A phenylalanine presented on a strand marks the binding site of this target, a transcobalamin-like C-terminal domain-containing protein from Lactobacillales. The binder is a helical miniprotein of 84 residues. All structures and binding changes described here come from computation, not from laboratory measurement.

Target sequence: MNKGFKTGFLALVALLLVACSQGGDQAPSSKVQKADHQVRLIVKEDTNTIDEKVSFDKGDTVLEVLKDNYEVKEKAGFITAIDGIEQDTKANKYWLFKVNGKMAEKGANQITVKDGDKIEFYQDVLN

Starting binder: SRSEEILNLLKKAKGKTDPEEVFKFLAAIMSELDHLNEEQPDNLLIKELHDAFSDFFDMGTNDPEIQAKLINRGLSIMEKVLAQ

Predicted starting complex, target first:
């Protein structure tokens, strides 16, 4: 049954702990509250792999988790860019993802995450 | 053109024997169909194929018989689109 969520804004920031000097008047570093709800989010870029545990809210989709941690361009749940790294149609290079080692069978907007899920985004050249 | 790329991806998908490889091509085609459907919102053939792909992904299946039917339908539709 469709959930009628009217809350458009739940400001949950999942960040790696940033080592901060205490004593600045800067806004306090966001403290990631370690909840029971964490996933391992892996983003493989051409020159780098980012592999982090991030928090999520109950009911979050794969897409929502990705957007909470990265700048994402997508259409209808299919990713076209992550942090400005775009797909390349002429090179047949596309963003794909796996959940728990299995190729995703739905768009990222249609898969609800669970505690302990491993979510891996990568680009692949389709030959 | 985007239409030509979708046809090319469909032809490549038809040549694959591994359903997991075929699925990768189908996901790429869905992404291109989303764009093509926006580019040509009045093209009923594109809408028909976009809807068929959306239905396939809603099923959540890698059944090779279902994949093959979708690919063949896509090939037929996209050849018509390119002939317009």
């Amino acid at each position: 049954m469709n959930k009628g969520f009217k809350t458009g804004f739940l400001a949950l920031v999942a960040l790696l702990l940033v080592a901060c000097s205490q004593g600045g008047d800067q806004a306090p570093s966001s403290k990631v509250q370690k909840a029971d709800h964490q996933v391992r989010l892996i983003v493989k870029e051409d020159t780098n792999t980012i592999d982090e545990k991030v928090s999520f809210d109950k009911g979050d989709t794969v897409l929502e988790v990705l957007k909470d941690n990265y700048e994402v361009k997508e259409k209808a749940g299919f990713i076209t860019a992550i942090d400005g790294i775009e797909q390349d149609t002429k090179a047949n290079k596309y963003w794909l993802f796996k959940v728990n080692g299995k190729m995703a069978e739905k768009g990222a907007n249609q898969i609800t995450v669970k505690d302990g899920d491993k979510i891996e985004f990568y680009q692949d050249v389709l030959n | 053109s985007r239409s030509e790329e979708i046809l090319n991806l469909l032809k490549k998908a038809k040549g694959k024997t591994d359903p997991e490889e075929v699925f990768k091509f189908l996901a790429a085609i869905m992404s291109e169909l989303d764009h093509l459907n926006e580019e040509q919102p009045d093209n009923l053939l594109i809408k028909e194929l976009h809807d068929a792909f959306s239905d396939f992904f809603d099923m959540g299946t890698n059944d090779p018989e279902i994949q093959a039917k979708l690919i063949n339908r896509g090939l037929s539709i996209m050849e018509k689109v390119l002939a317009q």

Each candidate is built on, and compared with, the parent, meaning the best design up to that point. Substitutions are always in the binder.

## Candidate 1: D34I

D34I replaces a helix 2 aspartate that rests against target K75. The variant is predicted to gain a great deal of affinity. The isoleucine keeps that contact and also reaches target F78, so it probably suits the aromatic ring and the lysine's hydrocarbon stem better than a short, charged side chain does. This candidate becomes the parent.

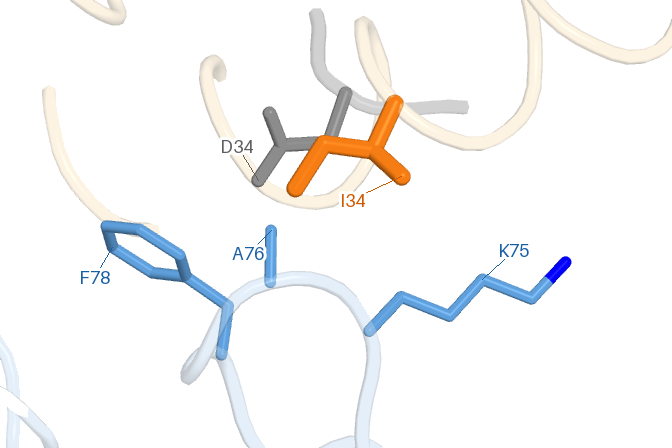
D34I, with the old side chain in gray, the new one in orange, and target K75, A76 and F78 in blue. The close-ups each come from a single predicted structure, whose polar contacts are dashed; some don't hold up in repeat predictions, and the text doesn't count them.

## Candidate 2: F57Q

F57Q alters a helix 3 phenylalanine that lies against target F78. In this binder, the substitution sharply lowers predicted affinity. The glutamine still meets F78 and hydrogen bonds to target N109 and the A76 backbone, while its own backbone bonds to Q110. These polar contacts apparently cannot replace the packing of one ring on another. The parent stays.

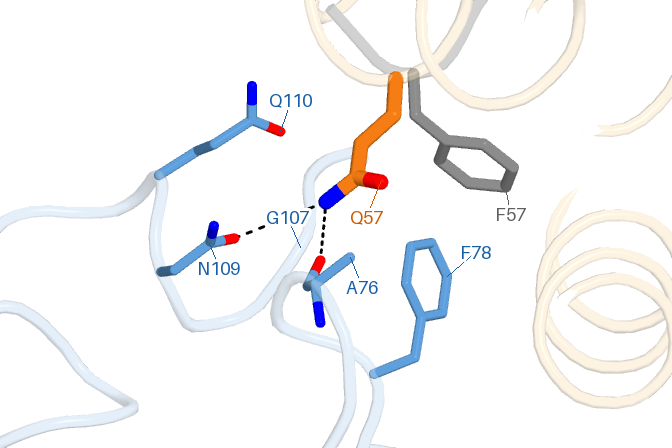
F57Q among target A76, F78, G107, N109 and Q110.

## Candidate 3: A27T/H35E

A27T/H35E changes helix 2, where A27 grazes target F78 and H35 leans on target K75. Relative to the parent, the pair is expected to bind better. T27 fits against target F78 and L96, and E35 adds a salt bridge to K75. Fuller packing or charge pairing could explain the gain, but neither substitution is tested alone. Both are carried forward.

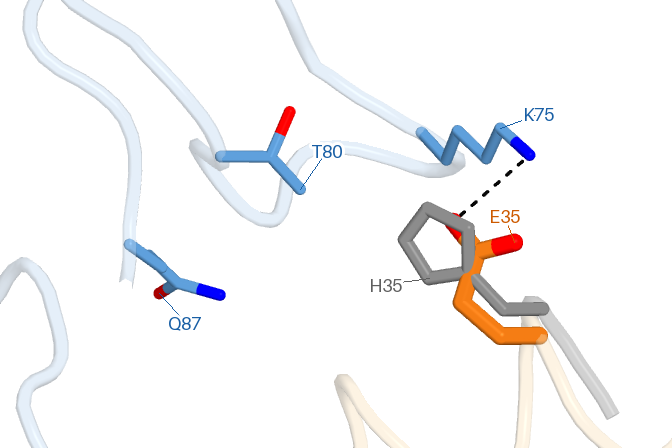
H35E beside target K75, T80 and Q87.

## Candidate 4: K24Q/F57M

K24Q/F57M replaces the ring that meets target F78, along with a helix 2 lysine that lies across target L96, M103 and L126 and forms a salt bridge with D124. With this pair, the design ranks far below the parent in predicted binding.

Q24 retains M103 and hydrogen bonds to the target A104 backbone, but gives up L96, L126 and the salt bridge. M57 still contacts F78. Other contacts shift too, with binder T27 leaving target L96. Loss of the lysine, the ring or both may be responsible, and neither change is kept.

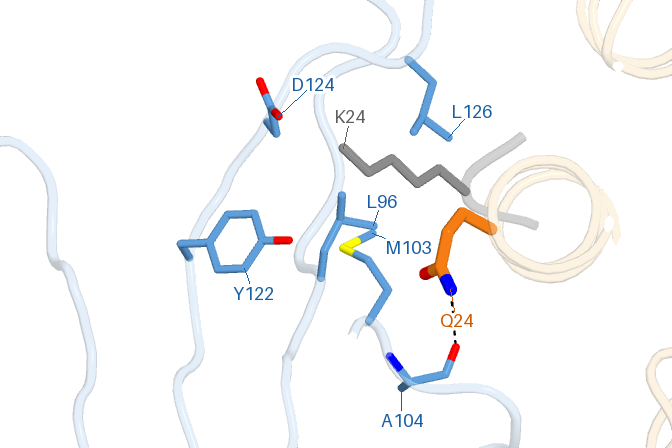
K24Q with target L96, M103, A104, Y122, D124 and L126.

## Candidate 5: E32L/N62S

E32L/N62S changes a helix 2 glutamate that packs against and hydrogen bonds to target T89 and Y94, and a loop asparagine that touches target E105. Introducing the pair leaves computed affinity about the same. L32 keeps only the packing with T89, while S62 hydrogen bonds to E105. Leucine may be an adequate replacement, or the two changes may offset each other. The parent is retained.

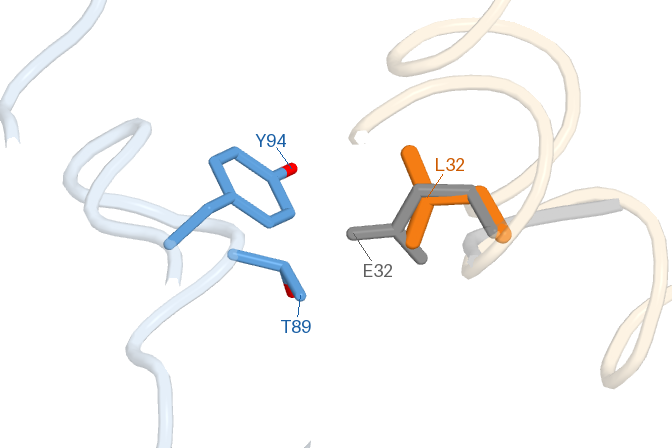
E32L next to target T89 and Y94.

## Candidate 6: E32T

E32T shortens the same glutamate, the partner of target T89 and Y94, with no accompanying change. The variant is predicted to lose affinity. Threonine only skims both residues, which suggests that it is too short to supply either the hydrogen bonds of glutamate or the packing of leucine. E32 stays.

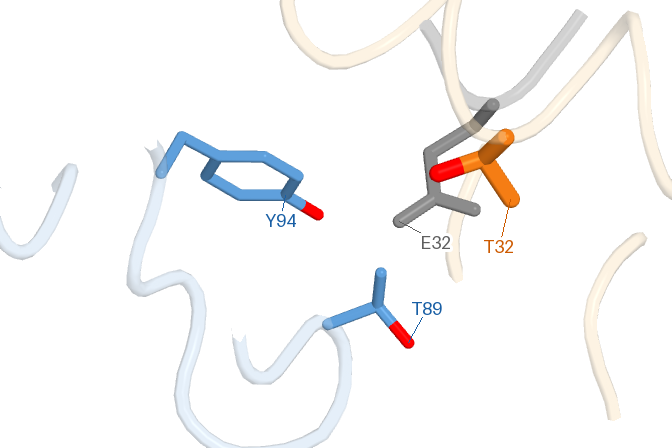
E32T facing target T89 and Y94.

## Candidate 7: A28F

A28F enlarges a helix 2 alanine that sits against target Y94. Its modelled effect is a large drop in affinity. The phenylalanine contacts target Y94 and L126, but nearby binder S31 and E32 lose their hydrogen bonds to target Q87 and T89, respectively. The ring probably wedges apart a closely fitted stretch of the interface, and it is not kept.

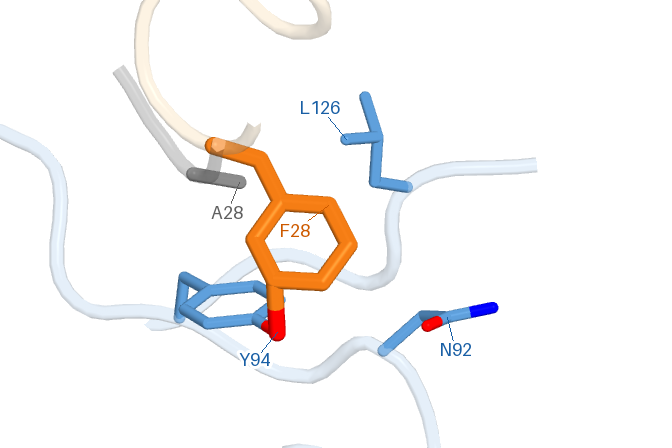
A28F with target N92, Y94 and L126.

## Candidate 8: A28D

A28D puts a carboxylate in place of that alanine's contact with target Y94. Relative to the parent, it is expected to bind far worse. No reliable bound arrangement emerges, so its contacts cannot be read. One plausible cause is the cost of burying a charge against a largely nonpolar surface. A28 remains.

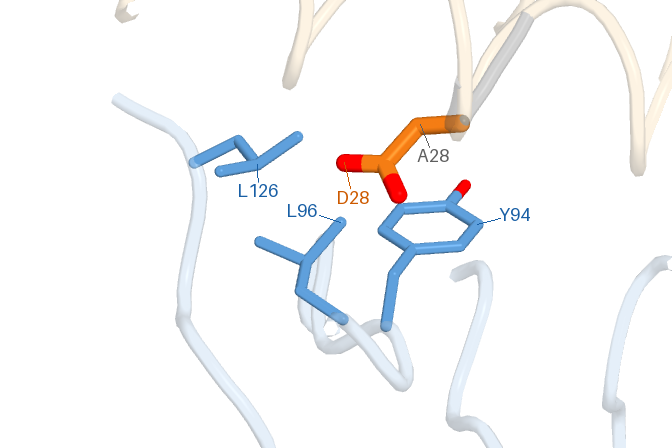
A28D, overlaid on the parent's pose, with target Y94, L96 and L126.

## Candidate 9: E20D

E20D trims a helix 2 glutamate that only brushes target M103. With it, the design ranks alongside the parent in predicted binding. D20 settles against M103 but lies near the like charge of target E105, so modest packing and repulsion may cancel. The parent is unchanged.

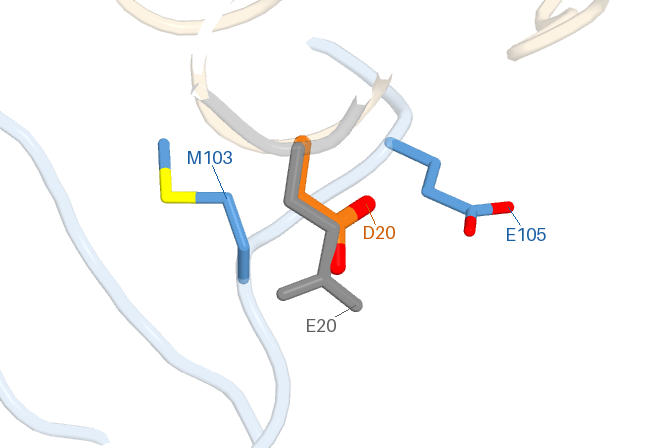
E20D near target M103 and E105.

## Candidate 10: K12L

K12L replaces a helix 1 lysine that contacts target N127. Introducing it raises computed affinity. Leucine touches the same residue, so the contacts alone do not explain the gain, though a nonpolar side chain may be easier to shield from water here. This candidate becomes the parent.

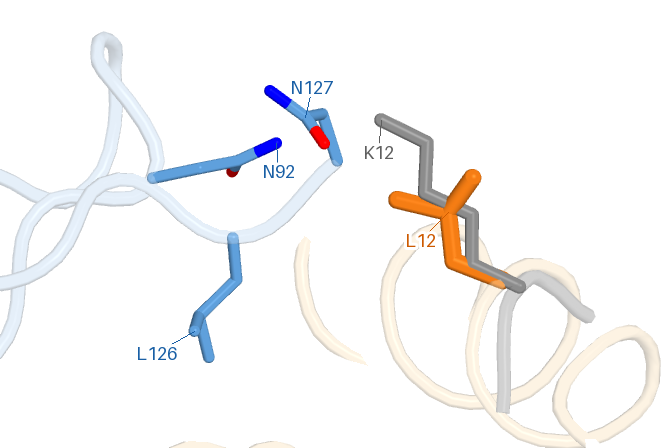
K12L with target N92, L126 and N127.

## Candidate 11: E5A

E5A removes a helix 1 glutamate that rests on target T89. The variant is predicted to gain affinity. Alanine scarcely reaches T89, so added contact is not the explanation. It may instead steady the helix or remove a charge that lacks a good partner. E5A is carried forward.

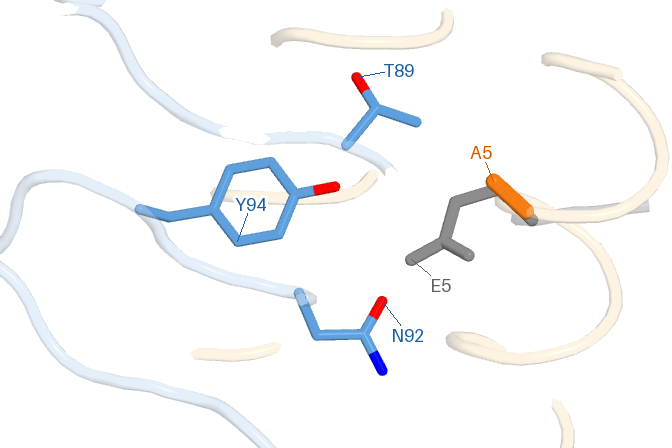
E5A beside target T89, N92 and Y94.

## Candidate 12: G60W

G60W places tryptophan at a loop glycine in faint contact with target K106 and Q110. The substitution lowers this binder's predicted affinity. W60 lies against target E105, and binder E20 is no longer close to that like charge. Neither change explains the loss, which may reflect the loop's need for a small, flexible residue. G60 stays.

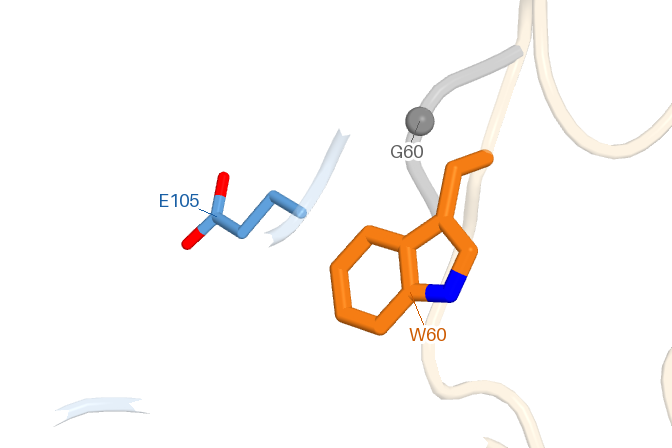
G60W and target E105, with the parent overlaid on the new pose.

## Candidate 13: F23M

F23M changes a helix 2 phenylalanine that, in the parent, covers target loop residues A104, E105 and K106. Relative to that parent, it is expected to bind better. M23 meets target M103 and E105, and binder E20 gains a hydrogen bond to the M103 backbone. Binder F57 now reaches target E105 and K106, although its backbone bond to Q110 is lost. The slimmer, flexible methionine probably lets its neighbours settle onto the loop. F23M joins the parent.

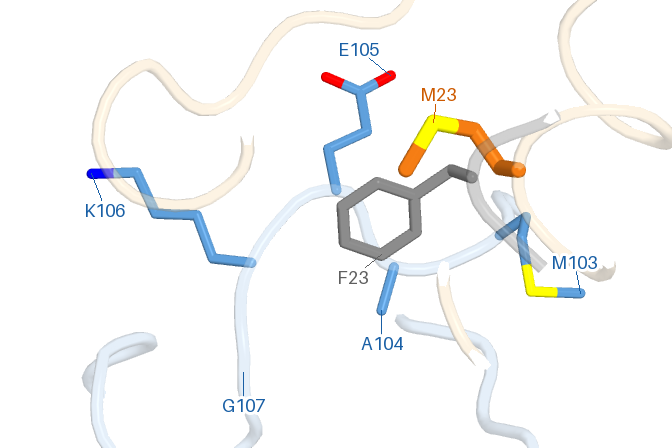
F23M along target M103, A104, E105, K106 and G107.

## Candidate 14: N8Y

N8Y enlarges a helix 1 asparagine that hardly reaches target N92. With it, the design ranks about level with the parent in modelled binding. Tyrosine does pack against N92, but this contact seems too peripheral to matter. It is not adopted.

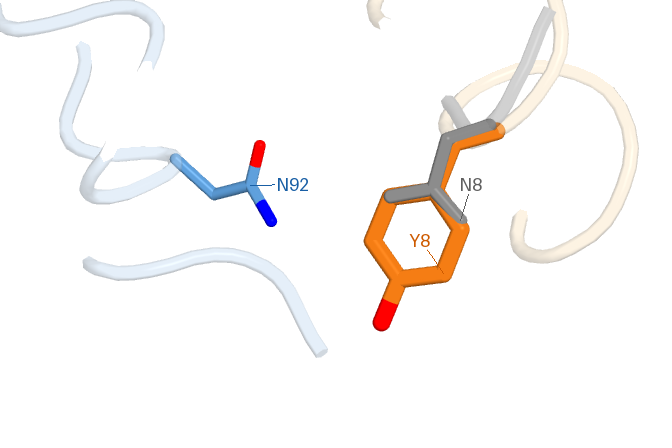
N8Y next to target N92.

## Candidate 15: E35A

E35A removes a helix 2 glutamate that forms a salt bridge with target K75. Introducing it leaves predicted affinity essentially intact. A35 makes no lasting contact with the target, so the bridge appears dispensable, perhaps because binder E38 also pairs with K75. The earlier gain from A27T/H35E may therefore owe more to the threonine or to removal of the histidine. The parent keeps E35.

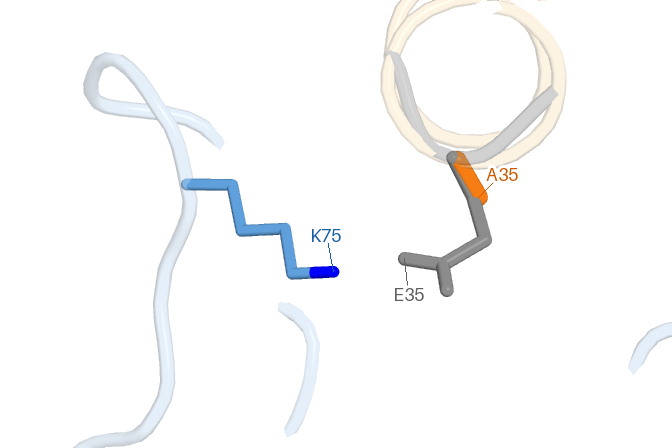
E35A facing target K75.

## Candidate 16: D58T

D58T replaces a helix 3 aspartate that hydrogen bonds to target Q110. The variant is predicted to keep roughly the parent's affinity. Threonine also bonds to Q110, suggesting that a neutral polar group serves as well as a charge. The parent stands.

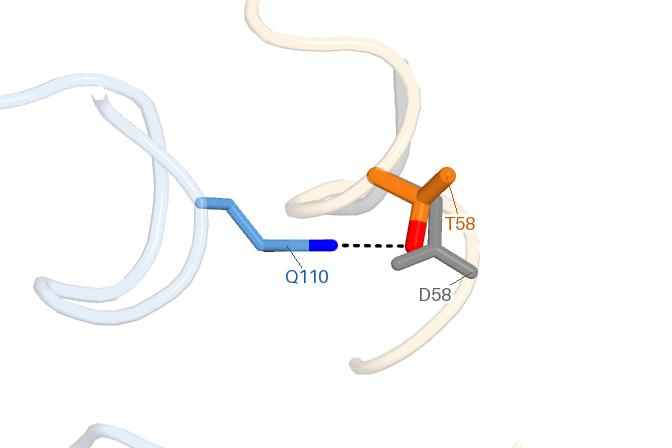
D58T beside target Q110.

## The resulting design

The best design overall is candidate 13, which carries E5A/K12L/F23M/A27T/D34I/H35E. Its interface is modelled with confidence, and it is predicted to bind far better than the starting binder.

Final binder: SRSEAILNLLKLAKGKTDPEEVMKFLTAIMSELIELNEEQPDNLLIKELHDAFSDFFDMGTNDPEIQAKLINRGLSIMEKVLAQ

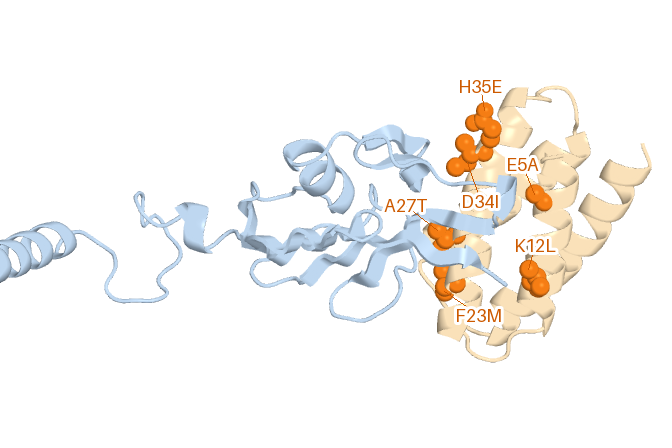
The final complex, with the target in pale blue, the binder in pale orange, and side chains that differ from the start as orange spheres.

The predictions favor a binder that surrounds target F78 with nonpolar surface: isoleucine at 34 and an aromatic ring at 57, with T27 and M30 alongside. Opposite target Y94, they favor a small, uncharged residue at 28 and enough length at 32 to reach target T89. A flexible methionine at 23 suits the target's M103 to K106 loop. Lysine at 24 combines nonpolar packing with a salt bridge to target D124 and seems worth keeping, though it is never changed alone. On helix 1, alanine at 5 and leucine at 12 are preferred to the original charged residues.

Binder positions 8, 20, 35 and 58 tolerate the alternatives tried. The predictions argue against bulk or negative charge at 28, glutamine at 57, threonine at 32 and tryptophan at 60. Overall, they reward nonpolar side chains of the right size more reliably than additional polar contacts.